Interviewer: The target is a bacterial isochorismatase-like domain-containing protein.

Target sequence: MATIREGNKAALVVVDVQVGVVNEAWDAARIIGNIAHVVERARAENVPVLWVQHTDEELPTDSPQWQWVPELVPAADEPRIHKQFNSSFEQTSLAEELAVREVSHIVLAGAATNWCIRATAYAALERGYDLTLISDGHTTGTIELESGTTIEAAAIVKELNIAMQWLSYPGRTNNTARAEQIDFAQPGGAQ

Starting minibinder: MMSFDDFAEYVLEHFENADPNDPGLISAYLRFMDQFREKGFFEQLTPEQQERFLAAYERLRRLLA

Predicted structure:
């Protein structure tokens, strides 16, 4: 339980699972299916689901590519937060929405692993939240270098999962959990 | 940037390939398709894409019946 943030609740934060973000992402069908499963779990257990949606020049608001993927339909009572920067906290209402719900633990899923997910995960930890990254609930694209070599999307995903297990912060926890094994009462581990 | 045609093909392929044994997914697709019409995207489809959309919608509805 986070000792820096007031509150004792978890929330699921789903970031940028938009058509234009994930249409060519690594293993997208499986990852999106896992995210949808975690959303169903959160709803069944009355855990708040917060949706973060990115806008920029390549993802104009209301455009086709800006839309959530068909597998993920936010409910009317679930907050929808719009962002323009990598961290979901930057110039958004995310911190306020979490505070009013007494959240001290963020369960995180979405895209892209090395961009908005990494930025949001680190921001959450710096702000004092406990964080559980859904290890099979985030994805990205492979990076192609000028030399013709690549940084493989699967490796990028694995690296962030390793980081979330090994980072060291006082008074808060960081961990991973698979979508099928997430326990919103004890998101990061043992009870 | 994704064109509208690319977007249309992306979502139509999803509806048409929906696993018939996954009622949660089918329900999500039907909700998405209702919003798709409300947002005016249906009118931007080609006539052929509109026929595919309506056929997929009816098939998915029957699968939940």
């Amino acid at each position: 339980m986070a000792t820096i943030r007031e509150g004792n609740k978890a929330a699921l934060v789903v970031v940028d699972v938009q058509v234009g973000v994930v249409n060519e992402a690594w293993d997208a069908a499986r990852i999106i299916g896992n995210i949808a499963h975690v959303v169903e779990r959160a709803r069944a257990e009355n855990v708040p689901v917060l949706w973060v949606q990115h806008t920029d020049e390549e993802l104009p608001t209301d455009s086709p590519q800006w839309q959530w993927v068909p597998e993920l339909v936010p409910a009317a009572d679930e907050p929808r937060i719009h962002k323009q920067f990598n961290s979901s906290f930057e110039q958004t209402s995310l911190a306020e929405e979490l505070a009013v719900r007494e959240v001290s633990h963020i369960v995180l899923a979405g895209a892209a692993t090395n961009w908005c997910i990494r930025a949001t995960a680190y921001a959450a930890l710096e702000r004092g939240y406990d964080l559980t990254l859904i290890s099979d609930g985030h994805t990205t694209g492979t990076i192609e270098l000028e030399s013709g070599t690549t940084i493989e999307a699967a490796a990028i995903v694995k690296e962030l999962n390793i980081a979330m297990q090994w980072l060291s912060y006082p008074g808060r926890t960081n961990n991973t959990a698979r979508a099928e094994q997430i326990d919103f009462a004890q998101p990061g581990g043992a009870q | 940037m994704m064109s509208f045609d690319d977007f249309a093909e992306y979502v139509l392929e999803h509806f048409e390939n929906a696993d018939p044994n996954d009622p949660g997914l089918i329900s999500a697709y039907l909700r998405f398709m209702d919003q798709f019409r409300e947002k005016g995207f249906f009118e931007q489809l080609t006539p052929e894409q509109q026929e595919r959309f309506l056929a997929a919608y009816e098939r998915l509805r029957r699968l939940l019946a």

Designer: All the structures and outcomes here are computed predictions, with no experimental check.

Interviewer: What does M1Y/K39H do to the binder?

Designer: It is expected to reduce affinity. Binder M1 rests against target E58, whereas tyrosine finds no lasting partner. In the binder's second helix, K39 hydrogen-bonds to target Q67, which histidine only grazes. Either loss could be responsible, and the starting design stays.

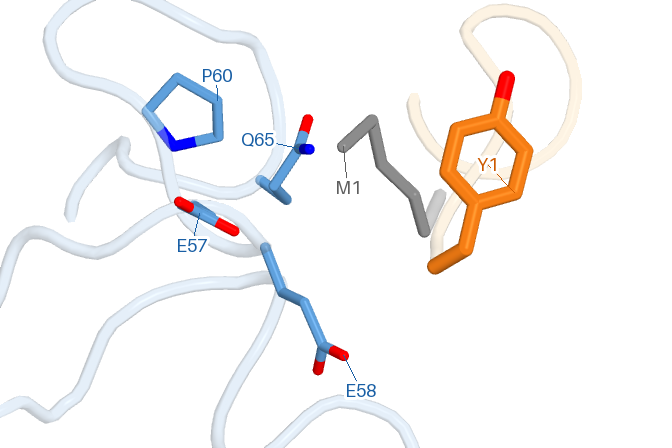
M1Y, with the old side chain gray, the new one orange, and target E57, E58, P60 and Q65 blue. The close-ups each come from a single predicted structure, whose polar contacts are dashed; the discussion ignores those that don't recur across predictions.

Interviewer: And F41L?

Designer: Affinity is expected to fall. From a binder loop, F41 lies against target P64 and Q67. The leucine mutant has no reliably predicted placement, so I can only infer that this patch prefers a broad ring.

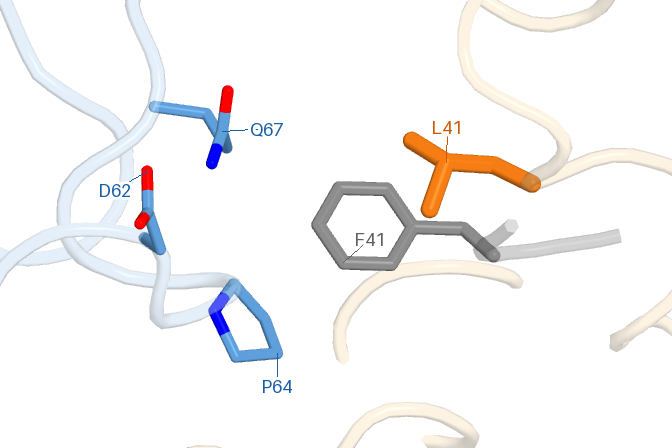
F41L beside target D62, P64 and Q67.

Interviewer: What about F7I, in the first helix?

Designer: That is expected to reduce affinity sharply. Binder F7 spans target V19 and P64, and with isoleucine the binding arrangement becomes uncertain. A shorter, branched side chain may be unable to bridge the two, even though it is hydrophobic.

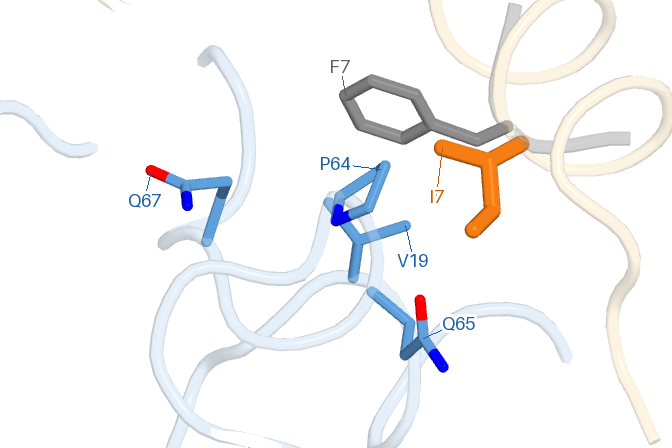
F7I with target V19, P64, Q65 and Q67.

Interviewer: How does H14R/F41W fare?

Designer: It is expected to enhance affinity greatly, and becomes the best design so far. Binder H14 hardly reaches target E71, while arginine forms a salt bridge with it and leans on target P70. Tryptophan keeps position 41 against target P64 and Q67 with a larger ring, although binder K39 loses its hydrogen bond to that glutamine. The mutations arrive together, so neither can take the credit alone.

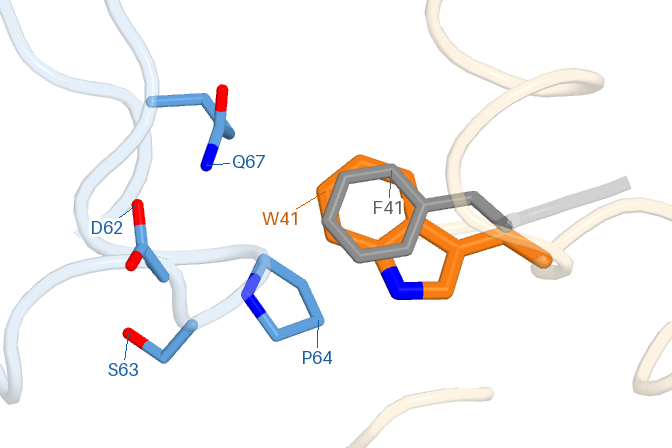
F41W near target D62, S63, P64 and Q67.

Interviewer: Building on that, what does F15V/L25Y do?

Designer: The pair is expected to reduce affinity, so it is dropped. Binder Y25 keeps leucine's contact with target E71, reaches target G33 and A36, and hydrogen-bonds to the G33 backbone. Binder A28 also meets E71. However, V15 gives up phenylalanine's contact with target P70, and binder V11 loses that proline too. Those losses may outweigh the gains.

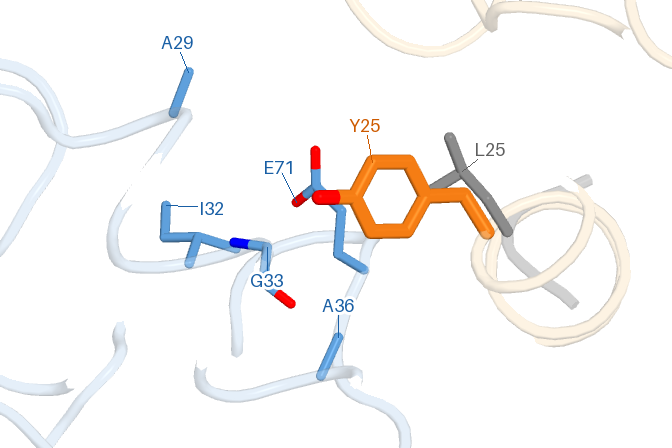
L25Y with target I32, G33, A36 and E71.

Interviewer: What happens with P23R?

Designer: Expected affinity is essentially unchanged, and proline stays. Neither side chain makes a lasting target contact from this spot in the second helix, so the added charge probably has nothing to pair with.

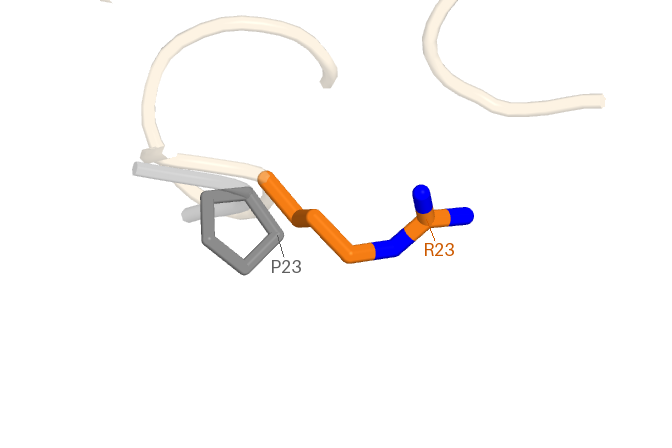
P23R, with no target residue near enough to show.

Interviewer: And F15W?

Designer: A large reduction in affinity is expected. Binder F15 sits against target P70, but tryptophan only brushes it. The bulkier ring may not fit this part of the first helix, though one weakened contact doesn't fully explain so large a drop.

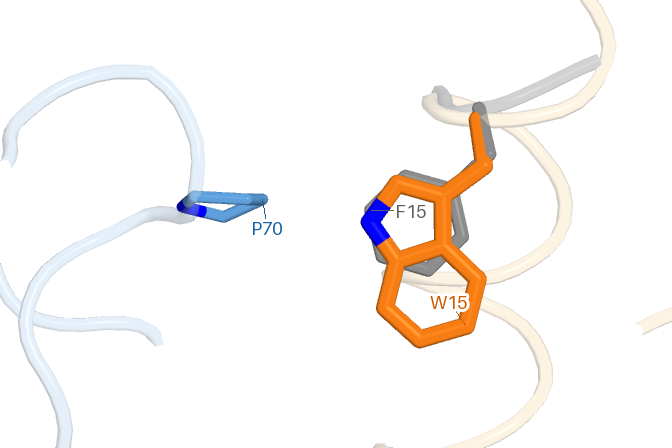
F15W beside target P70.

Interviewer: What does V11I do?

Designer: It is expected to reduce affinity. Binder V11 also rests on target P70, and isoleucine makes less contact despite its extra carbon. I infer a snug space where added bulk disturbs the fit.

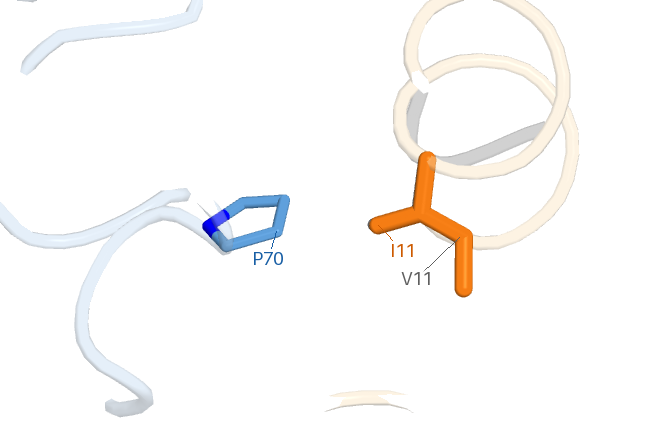
V11I beside target P70.

Interviewer: How about its neighbor, with Y10L?

Designer: Lower affinity is expected here too. The binder's tyrosine covers target V19 and N23, both of which leucine scarcely reaches. Binder R14 gains packing against target E71, but apparently too little to replace the ring's surface.

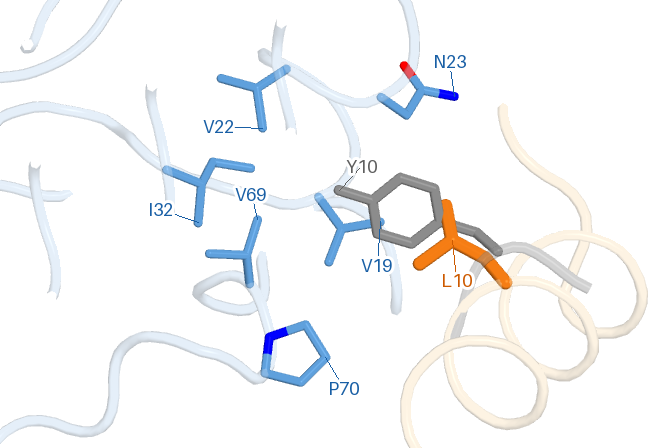
Y10L with target residues including V19, N23 and P70.

Interviewer: What comes of A28L, in the second helix?

Designer: This mutant is expected to lose affinity. Alanine only skims target P70, E71 and V73, while leucine presses against the latter two. Meanwhile, binder V11 loses its contact with P70. The larger side chain may gain its own contacts by nudging the first helix out of position.

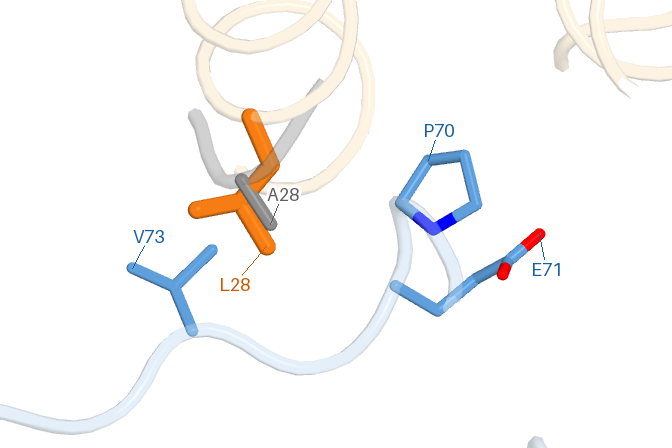
A28L facing target P70, E71 and V73.

Interviewer: And R31K?

Designer: It is expected to enhance affinity, and joins H14R/F41W in the best design so far. Binder R31 lies against target V73, whereas lysine keeps the positive charge and makes only glancing contact. The contacts don't explain the gain.

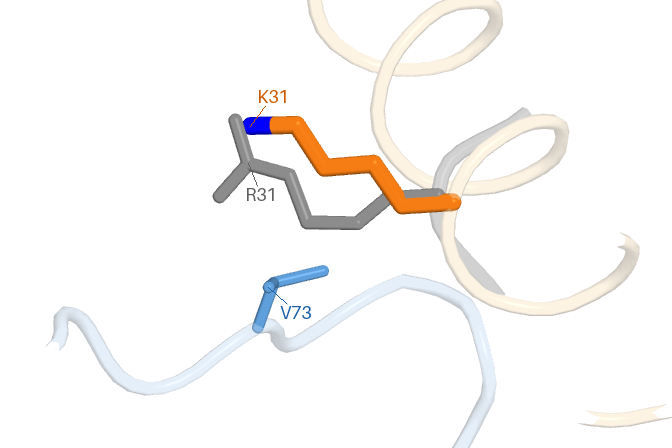
R31K beside target V73.

Interviewer: What is the outcome for F15Y/F32I?

Designer: The pair is expected to reduce affinity severely. Binder Y15 still meets target P70, but position 32 trades that proline for target V73. Binder Y29 also loses both its hydrogen bond and its packing with target E71. The F32 ring may help seat the second helix, although the new hydroxyl at position 15 could share the blame.

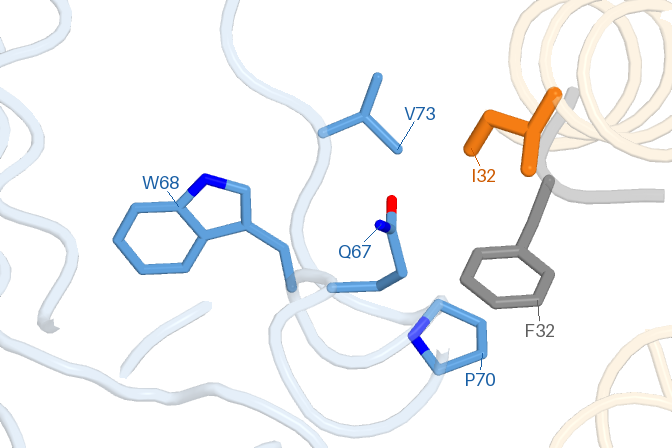
F32I with target Q67, W68, P70 and V73.

Interviewer: What about G24I?

Designer: Enhanced affinity is expected, making this the best design so far. Glycine has no steady contact, while isoleucine reaches from the binder's second helix to H37 and E40 on a target helix. Even polar residues offer ring faces and carbon chains to pack against, which plausibly explains the gain.

The binder's N-terminal contacts also shift. M1 moves from target E58 to Q65, and M2 from target N23 to P64. Binder F4 loses its packing with P64, and binder F7 picks up target Q67.

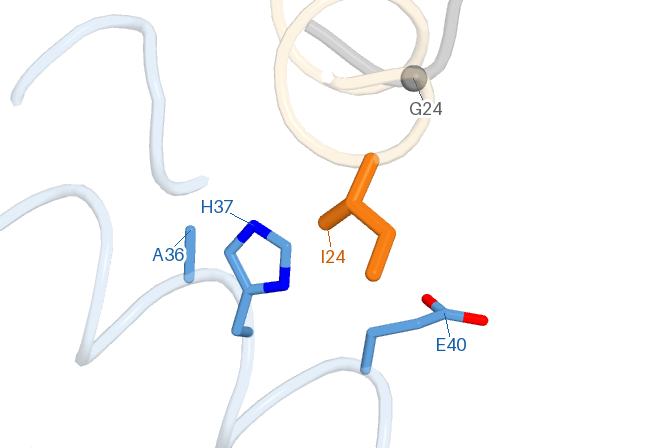
G24I with target A36, H37 and E40.

Interviewer: With I24 in place, what does F7W do?

Designer: It is expected to leave affinity about the same, so phenylalanine stays. Both rings contact target V19, P64 and Q67, though binder R14 loses some packing with target E71. Taken with F7I, this suggests that position 7 needs an aromatic face but tolerates a larger one.

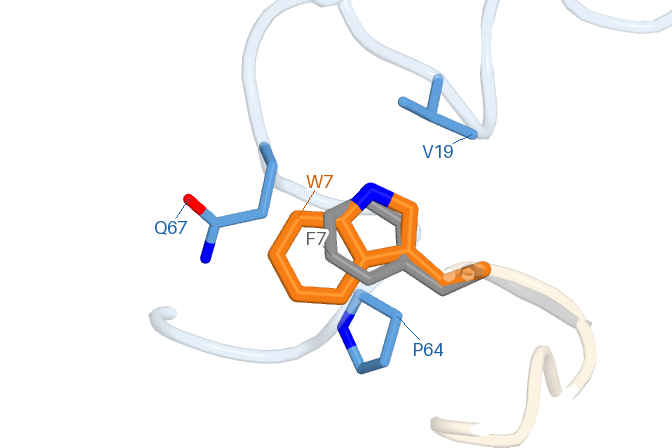
F7W with target V19, P64 and Q67.

Interviewer: And D6E?

Designer: No real change in affinity is expected, and aspartate remains. Neither acid steadily engages the target from this position in the first helix, so lengthening the side chain while keeping its charge seems to matter little.

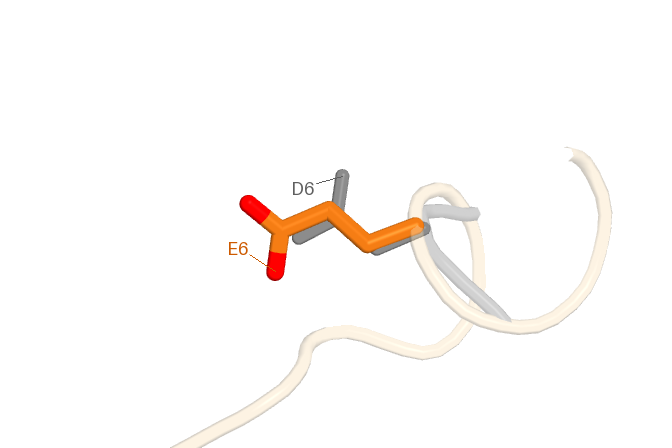
D6E, with no target residue close enough to draw.

Interviewer: How does K31F turn out?

Designer: It is expected to reduce affinity. In the best design so far, binder K31 rests on target V73 and sits near target R43, another positive charge. Phenylalanine removes that possible repulsion and keeps the V73 contact. Yet binder M1 loses target Q65, and binder R14 loses packing with target E71. These distant changes may outweigh any local relief.

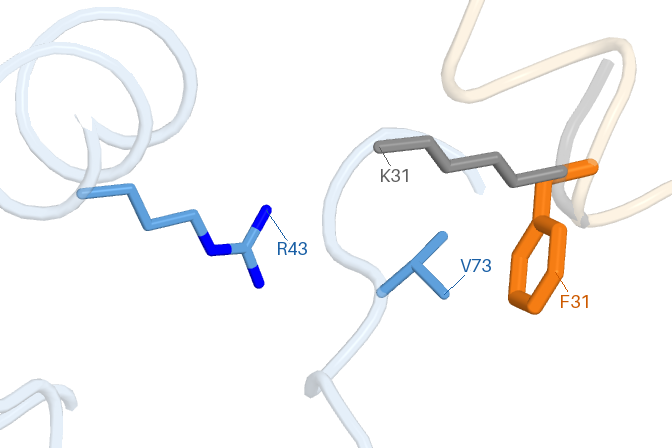
K31F near target R43 and V73.

Interviewer: What about R14Q/F15L?

Designer: Affinity is expected to hold roughly steady, and the pair isn't adopted. Glutamine gives up the salt bridge to target E71 and the contact with target P70. Binder F15 only grazes P70 by now, leucine has no lasting contact, and binder V11 loses the proline as well. Binder D22 gains contact with target H37, which may compensate, but the contacts don't fully explain the result. It does caution against calling the salt bridge essential.

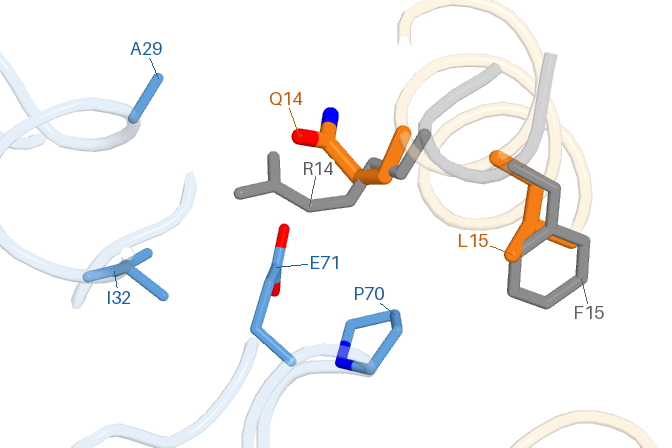
R14Q/F15L with target A29, I32, P70 and E71.

Interviewer: And F4L?

Designer: Expected affinity is much the same, so phenylalanine stays. Since G24I, binder F4 has only a marginal contact with target P64, so there is probably little to lose. Leucine makes no steady contact, and binder M1 lets go of target Q65 without evident cost.

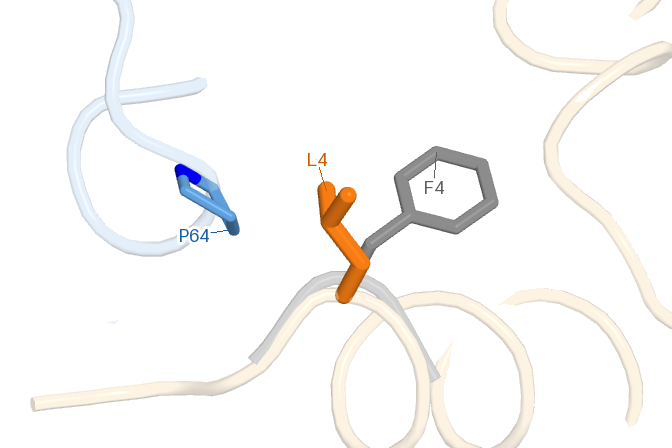
F4L beside target P64.

Interviewer: Which design is best overall?

Designer: The one carrying H14R/G24I/R31K/F41W. Its interface is confidently predicted, and its expected affinity is far above that of the starting design.

Its sequence is: MMSFDDFAEYVLERFENADPNDPILISAYLKFMDQFREKGWFEQLTPEQQERFLAAYERLRRLLA

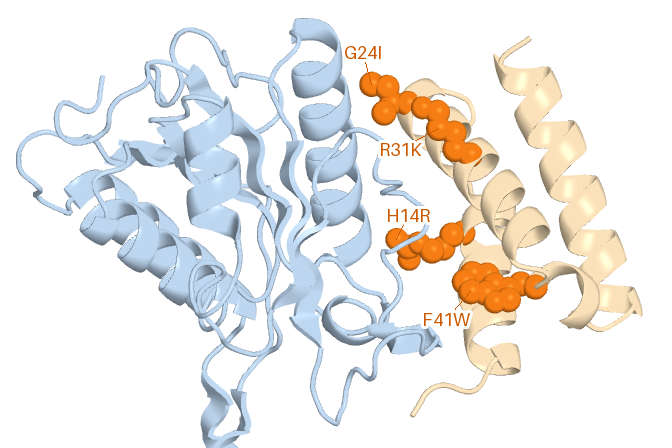
The final complex, with the target pale blue, the binder pale orange, and the H14R/G24I/R31K/F41W side chains as orange spheres.

Interviewer: So what does this target want from a binder?

Designer: The predictions favor aromatic rings over the target surface formed by V19, N23, P64 and Q67. On the binder, that means phenylalanine or tryptophan at 7, tyrosine at 10 and a large ring at 41, where tryptophan is favored in combination with R14.

Around target P70 and E71, they favor a close fit, with the binder's small V11 and A28, the F32 ring, L25 packing and Y29 supplying a hydrogen bond. Binder R14 adds a salt bridge, although R14Q/F15L does about as well without it. Along the second helix, they favor isoleucine at 24, reaching target H37 and E40, and lysine over arginine or phenylalanine at 31. Binder positions 4, 6 and 23 seem indifferent to the mutations tried.

The predictions argue against swapping the binder's rings at 7, 10 or 41 for branched aliphatic side chains, and against adding bulk at 11, 15 or 28. They also suggest judging a mutation across the whole interface, since a new contact in one place can come with losses elsewhere.